User: The target is an HD-GYP domain-containing protein from unclassified Acidobacteriota.

Target sequence: MVPGADPEAVADEQRRAHQLRVVVDLTCAVLRQGRLRRAEAEELVAATRRRALELFPGKEDVFDLVLAPRFARLLEEFVRPRDGARVLPFRRR

Starting nanobody, numbered sequentially along the chain: QLQLVESGGGLVQAGGSMRLSCAASRNIADFLVGWHRQAPGKQRELVAKIEGTSADYADSVKGRFTISRDNTKNTVYLQMNSLKVEDTAVYYCAAINQALFRRYWGQGTQVTVSS

Predicted complex (target, then binder):
Amino acid sequence: MVPGADPEAVADEQRRAHQLRVVVDLTCAVLRQGRLRRAEAEELVAATRRRALELFPGKEDVFDLVLAPRFARLLEEFVRPRDGARVLPFRRR
Amino acid sequence: QLQLVESGGGLVQAGGSMRLSCAASRNIADFLVGWHRQAPGKQRELVAKIEGTSADYADSVKGRFTISRDNTKNTVYLQMNSLKVEDTAVYYCAAINQALFRRYWGQGTQVTVSS
Repeated sequence: MVPGADPEAVADEQRRAHQLRVVVDLTCAVLRQGRLRRAEAEELVAATRRRALELFPGKEDVFDLVLAPRFARLLEEFVRPRDGARVLPFRRR
Repeated sequence: QLQLVESGGGLVQAGGSMRLSCAASRNIADFLVGWHRQAPGKQRELVAKIEGTSADYADSVKGRFTISRDNTKNTVYLQMNSLKVEDTAVYYCAAINQALFRRYWGQGTQVTVSS
């Protein structure tokens, strides 16, 4: 227990951290499925960011250092890069 | 609850090398650890970070700086080679506990590169 910390405030912080972990794990799992188009995947990441900052207001820098690069790696690995090709999708069968 | 102490800074001539250390008061193997720097009149910027075995660098230091860690000593290092005058700054260690979504900062160490 942190000295001077309200036990109820500590429990609330831990609950919010758990909720964030659940949301992040879900986002990662969905991205890893490789079923989203780039724009859809980017919107999922943006929604995840908004939720993270609702749970932890003012922690943009922590999100940007820890989670944003993780999502960027998942986008590169499981989602096609956005090279402006969205206007002219090309498929051959 | 986590203390970070930077050391190894000082005065060095351009072209020289220096190694910074960031000693943690407890195990930080699962933390994302980064080095930031702040030159006079400028905003603090990320220089390098390490998460597990994955390291990333700012473009301005790629090929010259290397971040590494020794988890047996709870210490993260920044090896700085081919130093330039523009590398002059206060260098700060930062560690992020991802599970608690919390960042910890050290007090910083001055690096001064003279021409």

Advisor: All structures and binding effects described here are computed predictions, not laboratory measurements.

User: What do p.Gln98Glu and p.Arg103Asn do in the binder's CDR3 loop?

Advisor: Neither original residue has assignable contacts, because the starting nanobody cannot be placed reliably on the target. Computed binding goes up, and this design becomes the parent sequence. Glu98 rests against target Val66 and forms a salt bridge with target Arg70, while Asn103 touches target Val62 and hydrogen-bonds to target Lys59. Both substitutions plausibly suit these positively charged neighbors, but their effects are not separated.

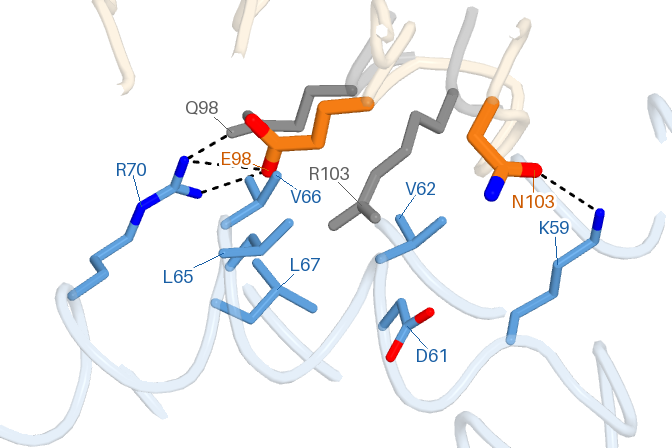
Binder p.Arg103Asn and p.Gln98Glu, with old side chains gray, new ones orange, and target residues including Lys59, Val66 and Arg70 blue. Only one of the repeated predictions is pictured each time, with dashes for its possible hydrogen bonds; the text follows the consensus of the predictions, so the two can differ.

User: What about p.Glu51Val in CDR2, with p.Glu98Trp and p.Phe101Gln in CDR3?

Advisor: Glu51 grazes target Arg70, Glu98 pairs with that arginine, and Phe101 sits among target Leu20, Phe56, Lys59, Val62, Phe63 and Leu67. The calculation strongly disfavors this design. No dependable binding arrangement remains, perhaps because it removes negative charges and a hydrophobic anchor together.

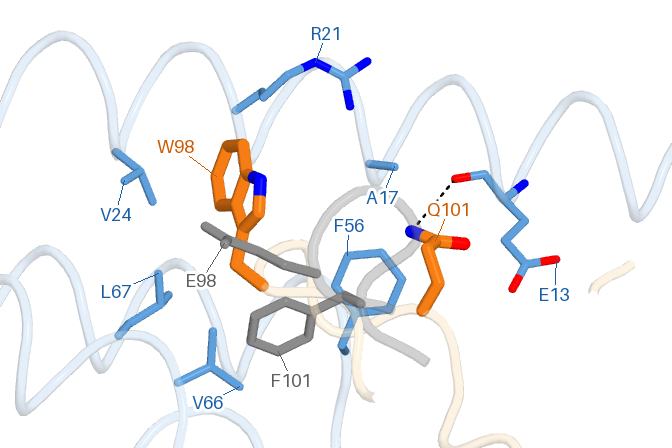
Binder p.Phe101Gln and p.Glu98Trp, shown with target Glu13, Phe56, Val66 and Leu67.

User: And p.Glu98Arg alone?

Advisor: Glu98 contacts target Val66 and Arg70. With its charge reversed, computed binding goes down. The binder's placement becomes uncertain, probably because a salt bridge gives way to repulsion from target Arg70.

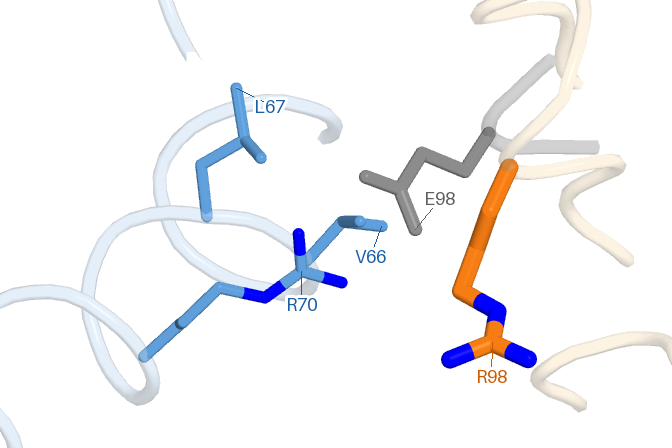
Binder p.Glu98Arg with target Val66, Leu67 and Arg70.

User: How do p.Ile96Val and p.Phe101Leu fare, both in CDR3?

Advisor: Ile96 lies against Val62, Leu65 and Val66 on a helical stretch of the target, and Phe101 occupies the patch around target Leu20. The pair is disfavored by the calculation. Val96 no longer reaches target Leu65, and Leu101 misses target Phe63 and Leu67. Hydrogen bonds also disappear from binder Lys49 to the target Leu65 backbone and from binder Asn103 to target Lys59. These losses may outweigh new contacts made by binder Leu32 and Leu100.

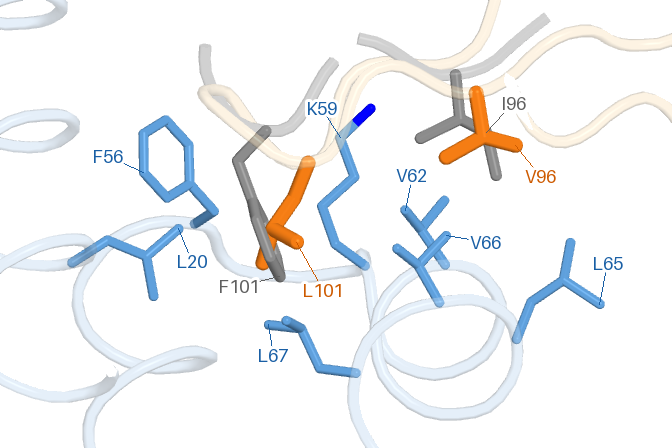
Binder p.Phe101Leu and p.Ile96Val with target Leu20, Phe56, Val62 and Leu65.

User: What if p.Ile96Val and p.Phe101Leu come with p.Asn103Gln?

Advisor: Ile96 and Phe101 start with the same contacts, and Asn103 meets target Lys59 and Val62. Computed binding goes up, so all three substitutions enter the parent sequence. Gln103 touches target Val62 without the hydrogen bond, Val96 keeps only target Val66, and Leu101 meets target Leu20, Phe56, Lys59 and Val62. Binder Glu51 gains a salt bridge to target Arg70, while binder Glu98 and Leu100 reach target Leu67 and Glu13, respectively. Only Gln103 distinguishes this design from the previous one, so it earns the credit in this setting. Its extra length may let the binder settle differently.

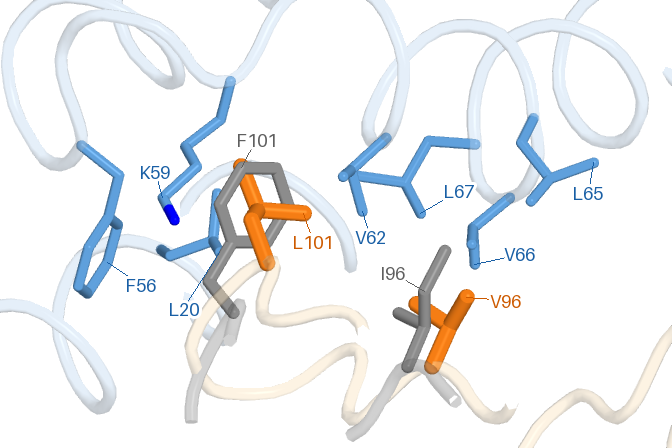
Binder p.Phe101Leu and p.Ile96Val with target Leu20, Lys59, Val62 and Val66.

User: What does p.Leu101Asp do?

Advisor: Leu101 nestles against target Leu20, Phe56, Lys59 and Val62. Computed binding goes down sharply. No reliable complex emerges, likely because burying a carboxylate in this mostly nonpolar patch is costly, even beside a lysine.

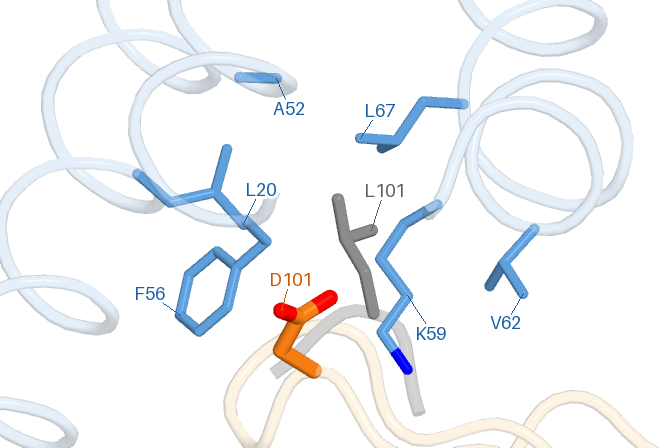
Binder p.Leu101Asp laid onto the parent's pose, with target Leu20, Phe56, Lys59 and Val62.

User: How about p.Val96Ile, p.Ala99Pro and p.Leu101Phe?

Advisor: Val96 touches target Val66, Ala99 brushes target Ala17, Leu20 and Phe56, and Leu101 holds its nonpolar patch. This combination is heavily disfavored by the calculation. The binder has no clear position afterward. Proline might distort CDR3, but the other substitutions could also be responsible.

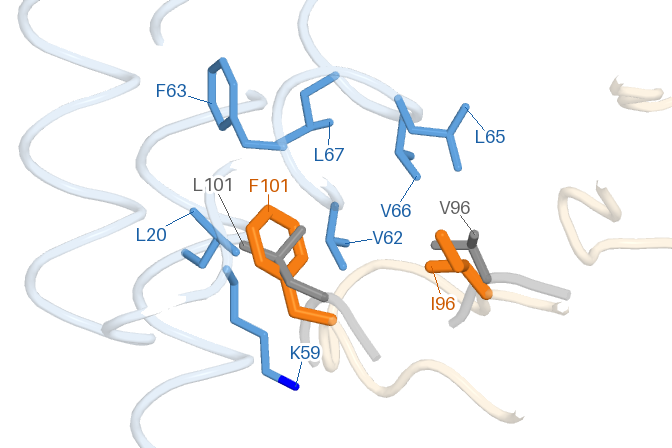
Binder p.Leu101Phe and p.Val96Ile with target Leu20, Val62, Phe63 and Val66.

User: And p.Ala99Phe, p.Leu101Tyr and p.Arg102His?

Advisor: Ala99 and Leu101 both lie by target Leu20, and Arg102 forms a salt bridge with target Glu13. Computed binding goes far down. The new contacts cannot be assigned, though crowding by the aromatic rings and loss of the charge pair are both plausible causes.

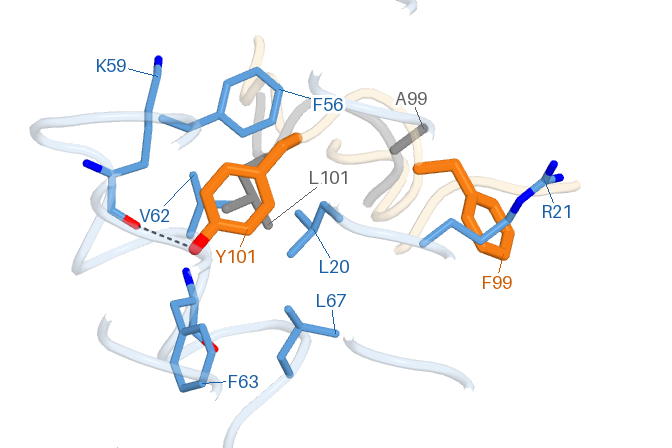
Binder p.Leu101Tyr and p.Ala99Phe with target Leu20, Arg21, Phe56 and Val62.

User: What happens with p.Val33Pro in CDR1?

Advisor: Val33 makes no consistent contact with the target. Computed binding goes up greatly, making this design the parent sequence. Pro33 has no steady contact either, but binder Glu51 gains a salt bridge to target Arg73, and binder Val96 reaches target Val62. Proline restricts the backbone, so it may help indirectly by positioning the binding loops.

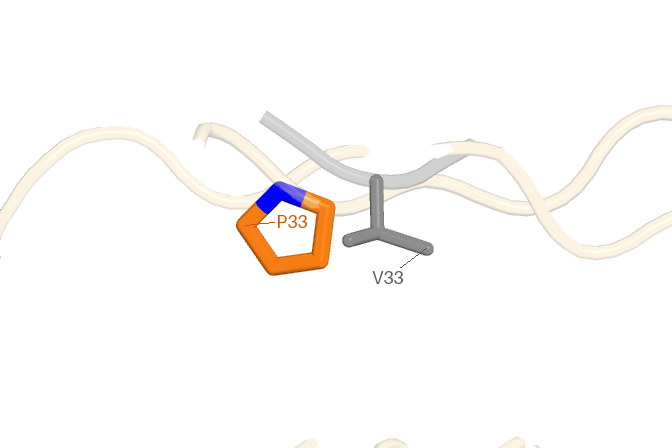
Binder p.Val33Pro, with no target residue close enough to draw.

User: What does p.Leu101Ile do in this parent sequence?

Advisor: Leu101 now contacts target Leu20, Lys59 and Val62. The calculation strongly disfavors its isomer. The binder's placement becomes unreliable, suggesting that hydrophobicity is not enough and that branching next to the backbone fits poorly.

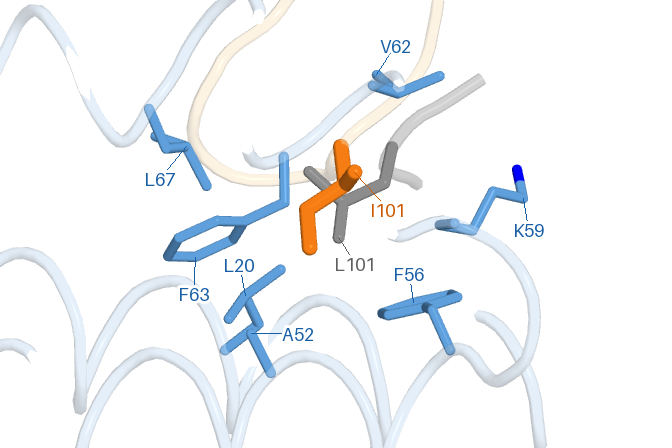
Binder p.Leu101Ile with target Leu20, Phe56, Lys59 and Val62.

User: And p.Leu101Phe by itself?

Advisor: Leu101 again starts against target Leu20, Lys59 and Val62. Computed binding goes down steeply. Yet Phe101 keeps those partners and adds target Phe56, Phe63 and Leu67, and binder Lys49 regains its hydrogen bond. Meanwhile, binder Val96 loses target Val62, and binder Glu98 shifts from target Leu67 to Val66. The ring may displace neighboring interactions, but the contacts do not explain so large a drop. An earlier parent sequence carries phenylalanine here, so context may matter.

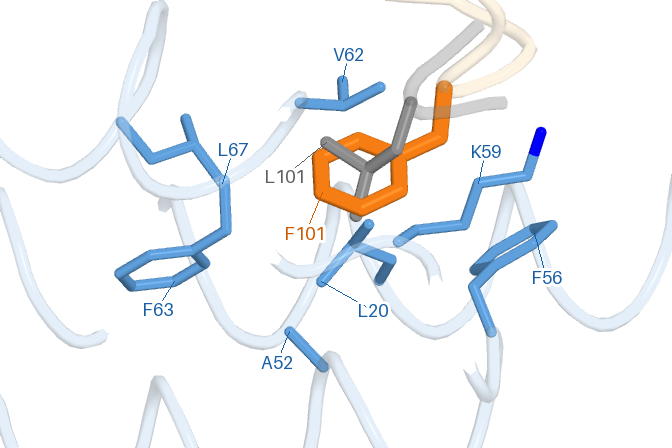
Binder p.Leu101Phe with target Leu20, Phe56, Phe63 and Leu67.

User: What about p.Lys49Phe in CDR2?

Advisor: Lys49 sits near target Arg73, another positive charge. Replacing it is strongly disfavored by the calculation. Phe49 lies against target Leu65 and Val66, and binder Glu98 gains target Val66, but binder Val96 loses target Val62. The bulky ring may shift CDR3, costing more than relief of the repulsion gains.

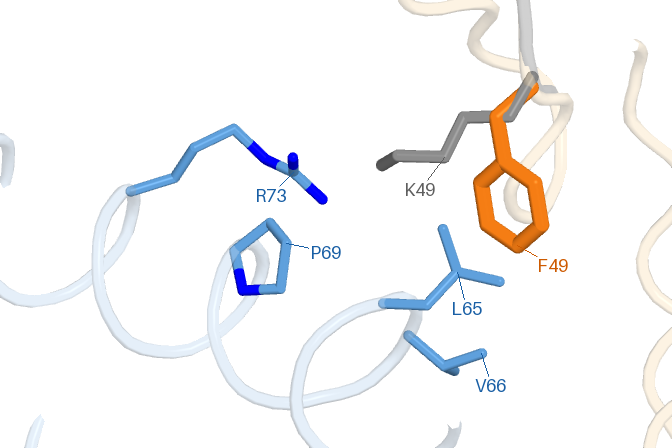
Binder p.Lys49Phe with target Leu65, Val66, Pro69 and Arg73.

User: How does p.Leu101Val fare?

Advisor: Leu101 reaches target Leu20, Lys59 and Val62. With valine, computed binding goes down a long way. No trustworthy arrangement results, perhaps because valine is shorter and branches early, like isoleucine.

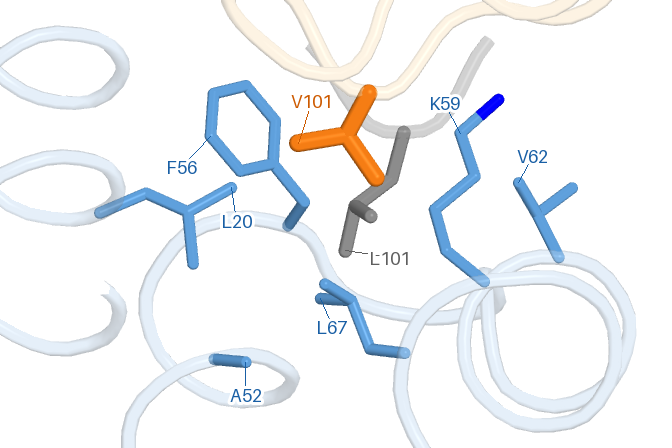
Binder p.Leu101Val overlaid on the parent's pose, with target Leu20, Lys59 and Val62.

User: And p.Leu101Gly?

Advisor: The leucine occupies that same patch between target Leu20 and Val62. Glycine is heavily disfavored by the calculation. The complex is left undefined, presumably because removing the side chain empties the patch and loosens the loop.

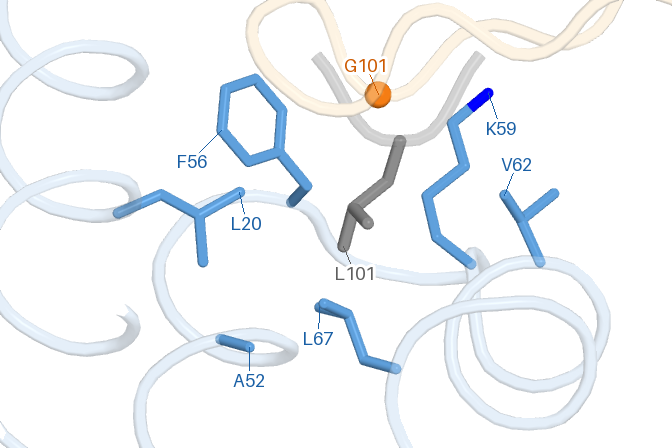
Binder p.Leu101Gly placed on the parent's pose, with target Leu20, Phe56 and Val62.

User: What do p.Ala99Ser, p.Leu100Tyr and p.Leu101Gln do together?

Advisor: Ala99 skims target Ala17, Leu20 and Phe56, Leu100 touches target Glu13 and Phe56, and Leu101 meets target Leu20, Lys59 and Val62. Computed binding goes down markedly. The binder cannot be positioned with confidence. Each substitution adds polarity against a largely nonpolar surface, a likely cause, though none can be singled out.

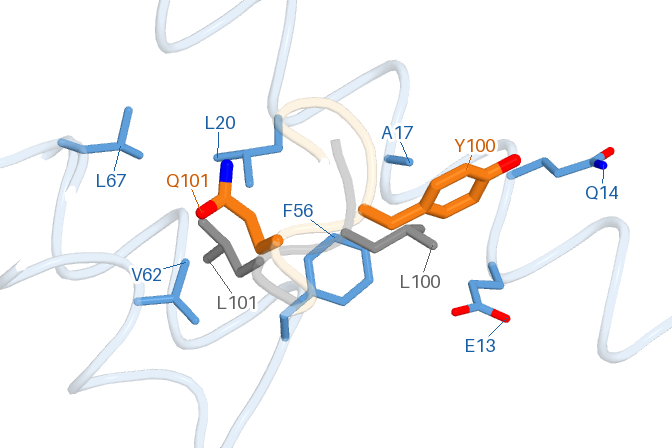
Binder p.Leu101Gln and p.Leu100Tyr with target Glu13, Ala17, Leu20 and Phe56.

User: What about p.Leu100Phe?

Advisor: Leu100 leans on target Glu13 and Phe56. Computed binding is essentially unchanged, and the parent sequence stays. Phe100 keeps both contacts and adds target Ala17, suggesting room for a ring but little reward for it.

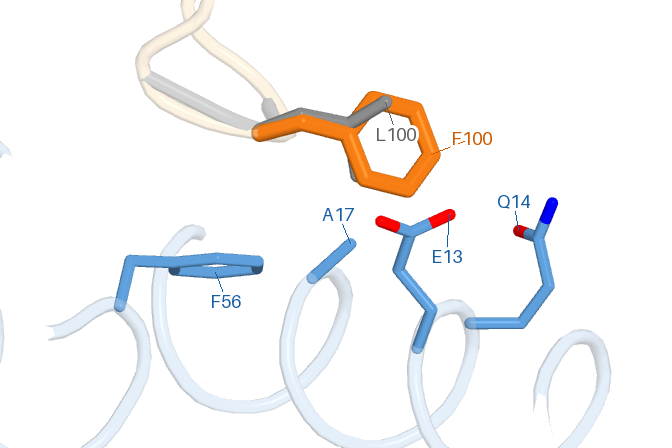
Binder p.Leu100Phe with target Glu13, Gln14, Ala17 and Phe56.

User: Which design comes out best overall, and what does this target want?

Advisor: The best carries p.Val33Pro, p.Ile96Val, p.Gln98Glu, p.Phe101Leu and p.Arg103Gln relative to the start. Its computed binding is far better, and its interface is confidently predicted.

Final sequence: QLQLVESGGGLVQAGGSMRLSCAASRNIADFLPGWHRQAPGKQRELVAKIEGTSADYADSVKGRFTISRDNTKNTVYLQMNSLKVEDTAVYYCAAVNEALLRQYWGQGTQVTVSS

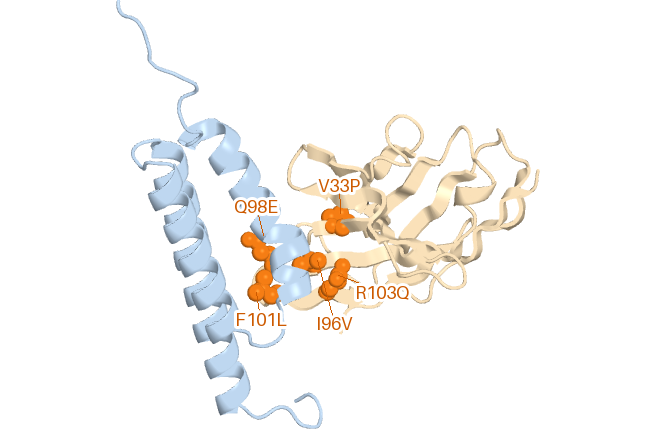
The whole final complex, with the target pale blue, the binder pale orange, and side chains that differ from the start as orange spheres.

The predictions favor a nonpolar center flanked by complementary charges. Binder Leu101 fits against target Leu20, Lys59 and Val62, while binder Val96, Leu32 and framework Leu46 together cover target Val62, Leu65 and Val66. Binder position 100 accepts leucine or phenylalanine beside target Phe56. Acidic binder residues Glu51, Asp56 and Glu98 engage the target's Arg70 and Arg73 patch, and binder Arg102 pairs with target Glu13. The calculation also favors binder Pro33, probably for loop shape, and glutamine over asparagine at 103.

In this binder, the predictions argue against arginine at 98, phenylalanine at 49, and replacing Leu101 with a charged, smaller, early-branching or aromatic residue, even one that touches more of the target.